User: A tryptophan sits among the strands and loops of this binding site on a ShKT domain-containing protein from Sordariomycetes. How does a 63-residue minibinder meet it?

Target: MCYFDHQLWPCGWWKWGNFREQCPKEYRTGETCGLKLIFNTYLEPEPCKMCDQIDKKQRRLNKMMEDVRRWRNEGNRRATIEKTETEMRALNSQIGTMWVEHEARKNAISY

Starting binder: QTALQRFGVRLIAIFRRYAETGDPRAHREFERAREEARREGVVFSAMMLEVLRQHEEYMRRHQ

Advisor: That tryptophan is the target's W14, and it lies against M47 and V51 on the binder's helix 3. Helix 1 supplies most of the remaining interface. The structures are computed rather than measured, as is every verdict on whether a swap strengthens binding, weakens it or leaves it alone. Each binder mutant is compared with the reference, the best design so far, which is initially the starting sequence.

User: V9 on helix 1 touches the target's T41 and L43. What does V9->I do?

Advisor: Predicted binding is essentially unchanged, so V9 stays. Isoleucine meets the same residues, and its extra carbon appears to add nothing useful.

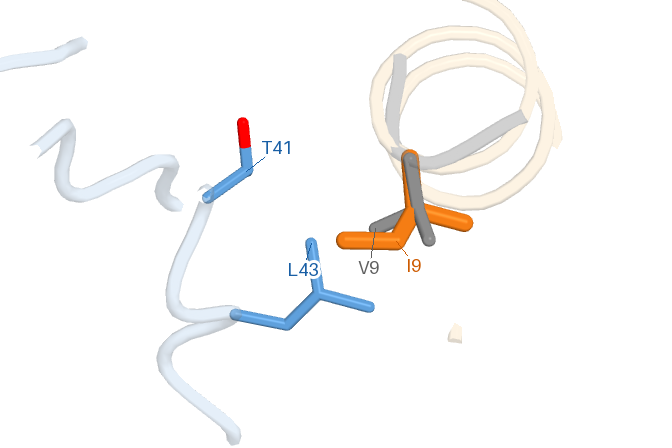
V9->I beside target T41 and L43, with the old side chain gray, the new one orange and target residues blue. Here and below, any dashes link polar atoms that lie close in one sampled model; the description keeps to bonds found in a majority of the models.

User: Farther along that helix, R16 rests against target F39. What about R16->L?

Advisor: The mutant ranks lower. It has no reliable placement on the target, so its contacts are unknown. Arginine can lay its long side chain across an aromatic ring, and leucine may lack the reach.

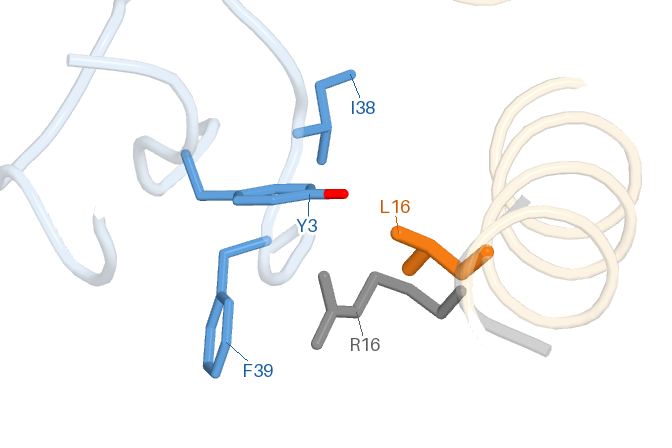
R16->L with target Y3, I38 and F39.

User: S45, in the loop before helix 3, touches target K106 and hydrogen-bonds to its backbone. How does S45->A fare?

Advisor: It is disfavored by the calculation, which leaves the bound arrangement uncertain. Alanine is serine without the hydroxyl, so losing that hydrogen bond is a plausible cause.

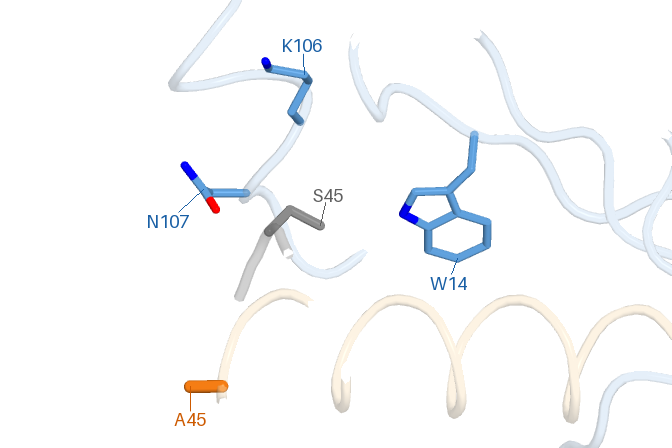
S45->A laid onto the reference pose, near target W14, K106 and N107.

User: Suppose Q5->E and F15->Y come together. Q5 hydrogen-bonds to the backbone of target L8 and E44 and contacts L8, W9, P10 and L43. F15 lies against target Y3 and L37.

Advisor: Predicted binding is weaker, and no dependable model of the complex emerges. One swap adds a charge and the other a hydroxyl, but this pair alone cannot show which is responsible.

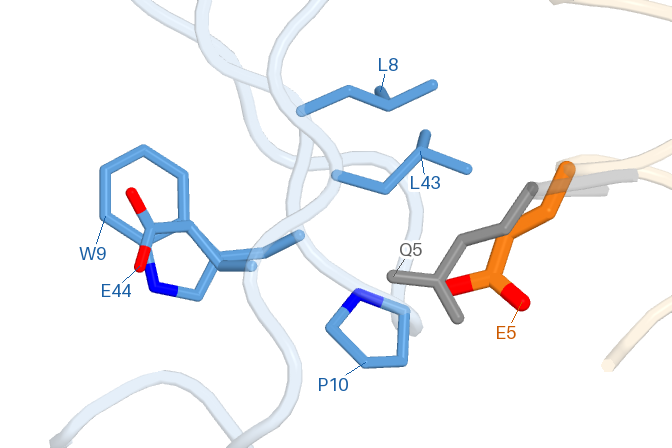
Q5->E among target L8, W9, P10, L43 and E44.

User: The binder's G8 only grazes the target's L8. What happens with G8->K?

Advisor: That brings a predicted loss. Where the mutant would sit is unclear, though a long, charged lysine may be hard to accommodate beside the target's leucine.

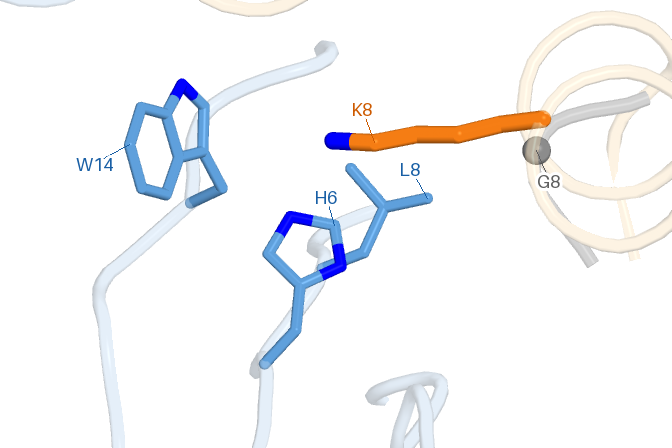
G8->K near target H6, L8 and W14.

User: What about S45->E with Q54->F? S45 has its bond to target K106, while Q54 on helix 3 touches target L35 and hydrogen-bonds to the K36 backbone.

Advisor: This pair ranks lower, without a trustworthy bound structure. Both swaps remove side chains that can donate a hydrogen bond to the target's backbone, so either or both could be at fault.

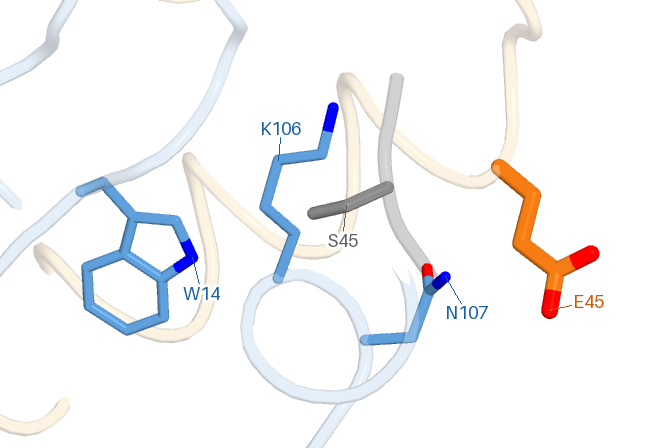
S45->E superimposed on the reference pose, with target W14, K106 and N107.

User: And Q5->S, replacing the glutamine that spans target L8, W9, P10, L43 and E44?

Advisor: The calculation disfavors it and cannot place the binder with confidence. Serine is polar too, but probably too short to fill the space among those residues.

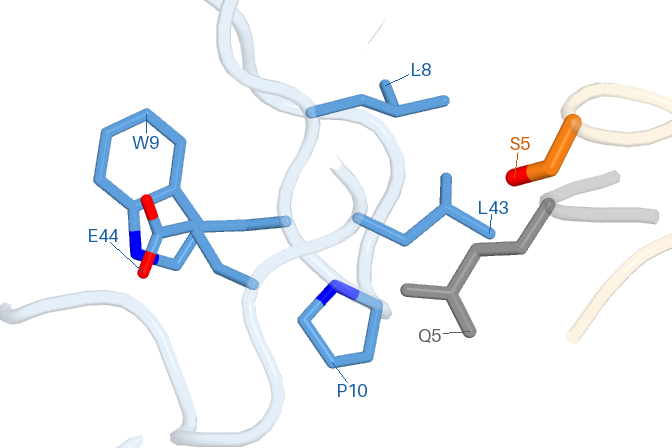
Q5->S with target L8, W9, P10, L43 and E44.

User: Y58, late in helix 3, leans on target L35 and L37. What comes of Y58->N?

Advisor: Predicted binding is stronger, and this mutant becomes the reference. N58 only brushes target Y3 and L37, while the binder's M48 gains contact with target I38. The helix may settle differently, but the contacts do not clearly explain the gain.

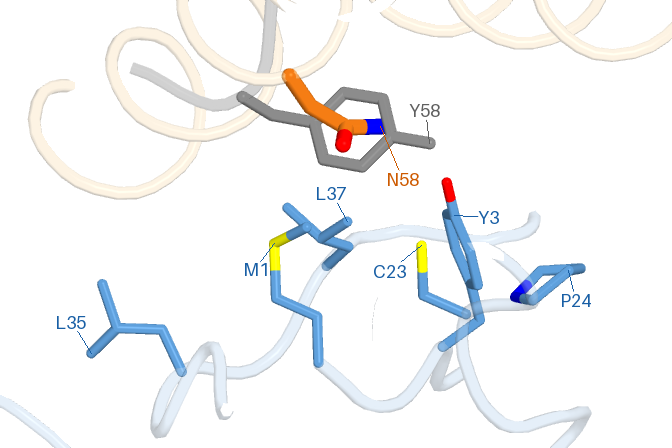
Y58->N amid target M1, Y3, C23, P24, L35 and L37.

User: M47, near the start of helix 3, contacts target W14 and I109. How does M47->S compare?

Advisor: It gives a large predicted gain and is carried forward alongside N58. S47 hydrogen-bonds to target W14 and the K106 backbone, and fits against W14, N107 and S110. Although tryptophan is largely hydrophobic, its ring has an NH that can bond to a hydroxyl. A small serine seems well suited to bridging that group and the nearby backbone.

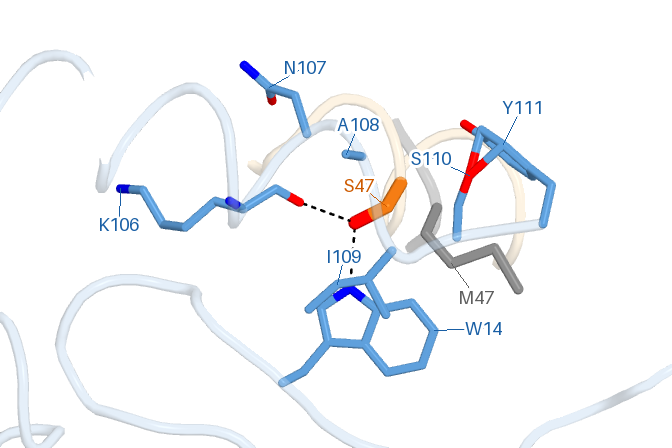
M47->S beside target W14 and the stretch from K106 to Y111.

User: Q5 still bonds to the backbone of target L8 and E44. What does Q5->E do alone?

Advisor: The mutant ranks far lower, and its binding geometry is unresolved. Glutamate is about the size of glutamine, so the likely problem is a negative charge amid nonpolar side chains and backbone carbonyls. This swap could also account for the earlier loss when paired with F15->Y.

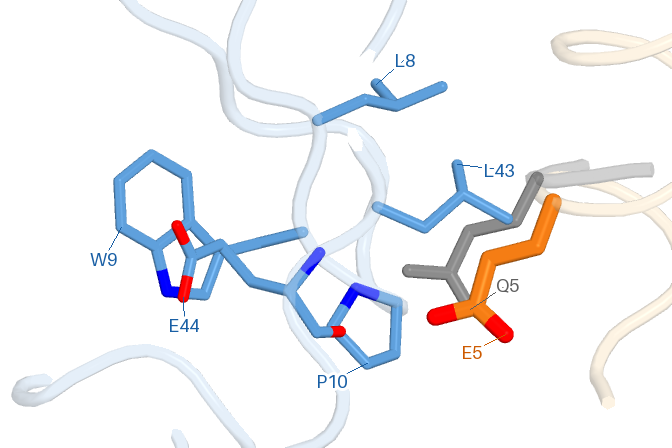
Q5->E laid onto the reference pose, among target L8, W9, P10, L43 and E44.

User: V51 nestles against target W14, W16 and I38. What about V51->M?

Advisor: Predicted binding is much weaker. Methionine keeps those partners and reaches target H6. Elsewhere, binder N58 picks up target M1, and binder M48 loses target I38. The longer side chain probably nudges helix 3 out of its seat, so touching more residues need not mean fitting better.

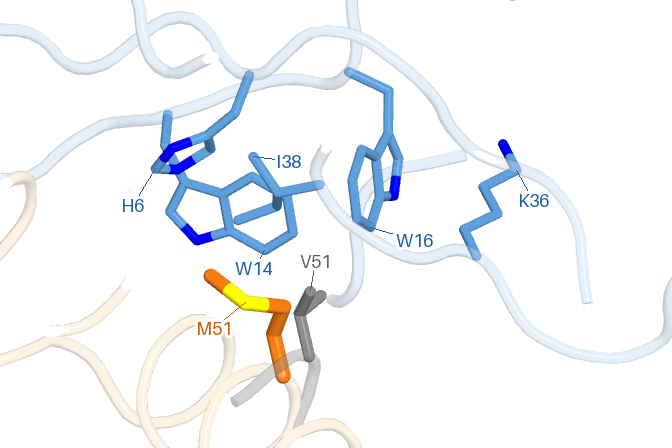
V51->M with target H6, W14, W16, K36 and I38.

User: Take G8->V together with N58->Y. In the current reference, G8 lightly touches target L8 and T41, and N58 now rests on target L35 and L37.

Advisor: The pair is favored by the calculation, so the reference now has V8, S47 and Y58. V8 sits against target L8, and Y58 against target C33, L35 and L37. Binder F15 gains contact with target Y3 and L37, and binder S45 with target N107, while binder M48 loses target I38. Valine may fill a gap left by glycine, but neither swap is isolated here. Tyrosine's earlier, lower ranking comes from a different background.

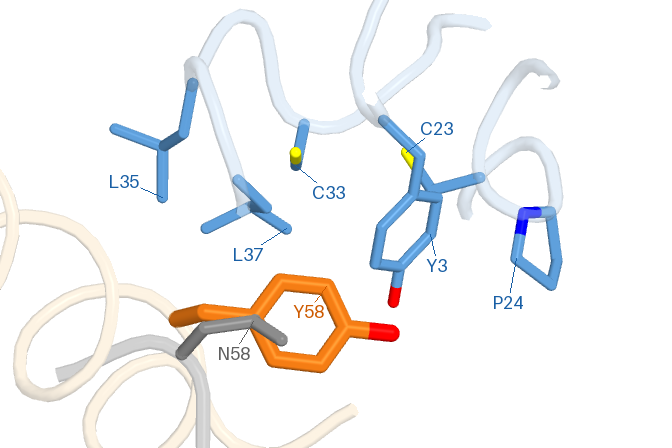
N58->Y near target Y3, C23, P24, C33, L35 and L37.

User: With V8 against target L8, what does V8->T change?

Advisor: The ranking holds about level, and V8 stays. Threonine keeps that contact, though binder Y58 loses target C33. Its branched shape resembles valine's, which suggests that compactness matters more here than a wholly nonpolar surface.

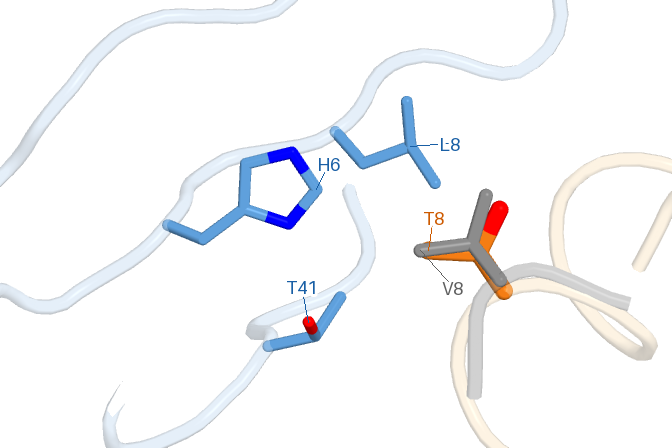
V8->T beside target H6, L8 and T41.

User: H55 contacts target L37 and I38 and hydrogen-bonds to the I38 backbone. How does H55->F do?

Advisor: The predicted loss is large. Phenylalanine touches both residues but makes no hydrogen bond, and binder Y58 loses target C33. Histidine's ring nitrogen is probably the key, since an all-carbon ring can cover a polar backbone group without giving it a partner.

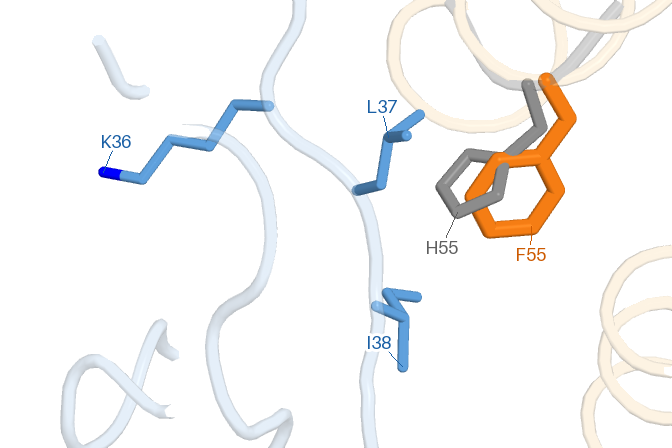
H55->F with target K36, L37 and I38.

User: What about Q5->M, where glutamine bonds to the backbone of target L8 and E44?

Advisor: Predicted binding is about the same, and the reference keeps Q5. Methionine retains the contacts with target L8, W9, P10 and L43, but the hydrogen bonds go, as does the one from binder T2 to target P10. Taken with serine and glutamate, this suggests that a long, uncharged side chain matters more than those bonds.

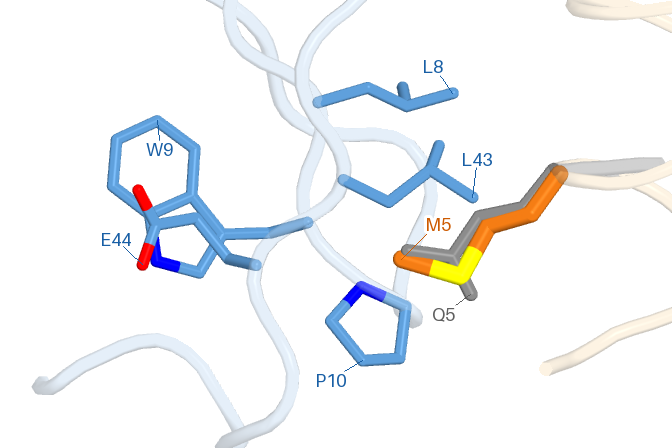
Q5->M among target L8, W9, P10, L43 and E44.

User: L4 touches target L8 and G12. What is the effect of L4->I?

Advisor: The calculation has no clear preference, so L4 remains. Isoleucine keeps target G12 and gives up L8, a contact that seems dispensable, perhaps because binder V8 also covers that leucine.

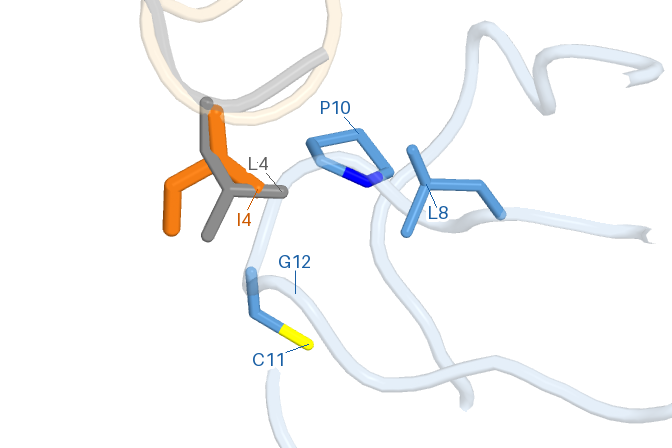
L4->I near target L8, P10, C11 and G12.

User: R61 hydrogen-bonds to the backbone of target C33 and lies along L35. And R61->I?

Advisor: It ranks about equal and is not carried forward. Isoleucine only skims target C33 and L35, and binder Y58 loses its C33 contact. The arginine's bond may be worth little at the end of the helix, where water could compete for it.

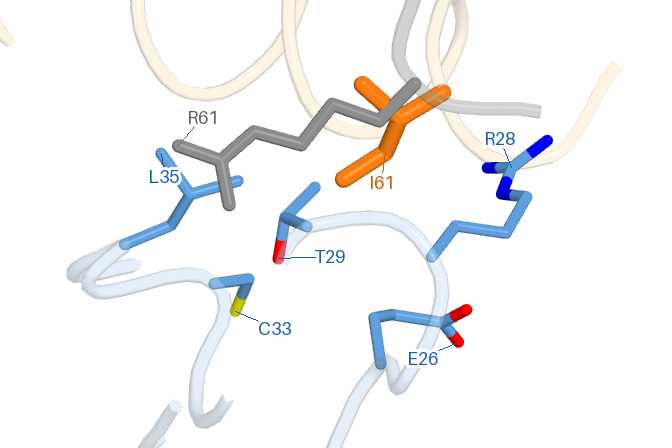
R61->I with target E26, R28, T29, C33 and L35.

User: How do Q5->M and F15->Y behave together? Q5 bonds to target L8 and E44, and F15 meets target Y3 and L37.

Advisor: There is no clear predicted gain or loss, so the reference stands. M5 again fills glutamine's place without its bonds, while Y15 hydrogen-bonds to target Y3 and leaves L37. Binder E50 gains target I109, binder T2 loses its bond to target P10, and binder Y58 loses target C33. These changes may roughly cancel.

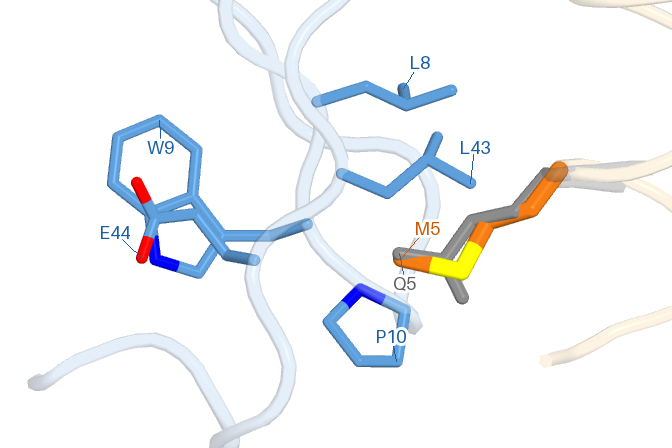
Q5->M from the paired mutant, with target L8, W9, P10, L43 and E44.

User: And F15->Y alone, at that contact with target Y3 and L37?

Advisor: Predicted binding hardly moves, and F15 stays. Tyrosine touches target Y3 and hydrogen-bonds to it but no longer meets L37, apparently an even trade.

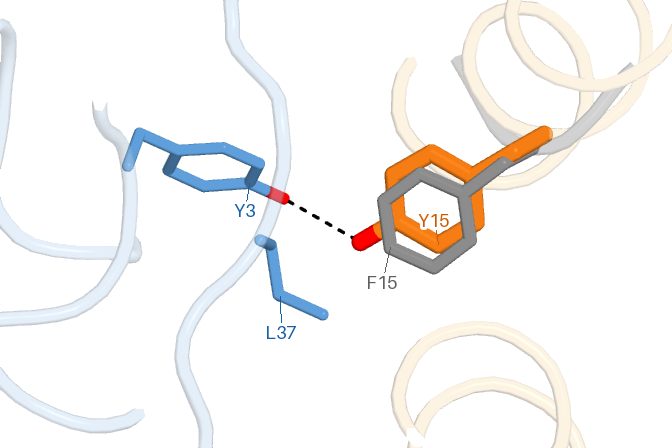
F15->Y beside target Y3 and L37.

User: Which design comes out best overall?

Advisor: It is the reference carrying G8->V and M47->S, with position 58 back at its starting tyrosine. It ranks far higher than the start, and its interface is predicted with confidence.

Its sequence is: QTALQRFVVRLIAIFRRYAETGDPRAHREFERAREEARREGVVFSASMLEVLRQHEEYMRRHQ

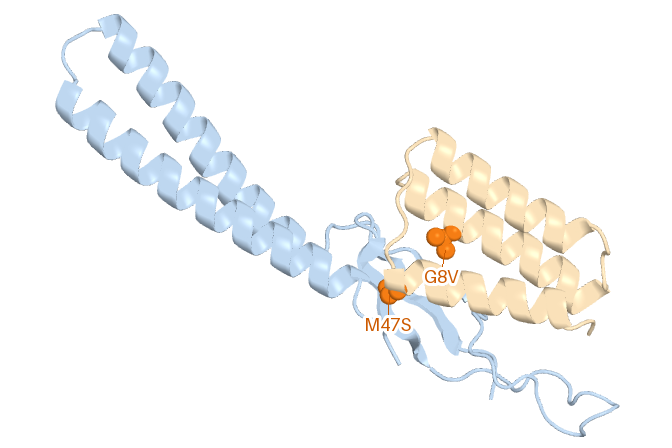
The whole final complex, with the target pale blue, the binder pale orange and the changed side chains, V8 and S47, as orange spheres.

User: What does this target want from a binder?

Advisor: Around helix 3, the predictions favor a close fit with well-placed polar groups. That means serine at 47 to bridge target W14 and the K106 backbone, serine at 45 to bond to that backbone too, and histidine at 55 for the backbone of target I38. Position 51 does better with a compact valine against target W14, W16 and I38. The preference at 58 may depend on the rest of the design, and 61 tolerates losing its hydrogen bond.

On helix 1, they favor a long, neutral glutamine or methionine at 5 and arginine at 16 against target F39. Valine or threonine suits position 8, phenylalanine or tyrosine serves at 15, and isoleucine is tolerated at 4 and 9.

The predictions argue against glutamate or a short serine at 5, lysine at 8, leucine at 16, methionine's bulk at 47 or 51, and removing the hydrogen-bonding group at 45 or 55.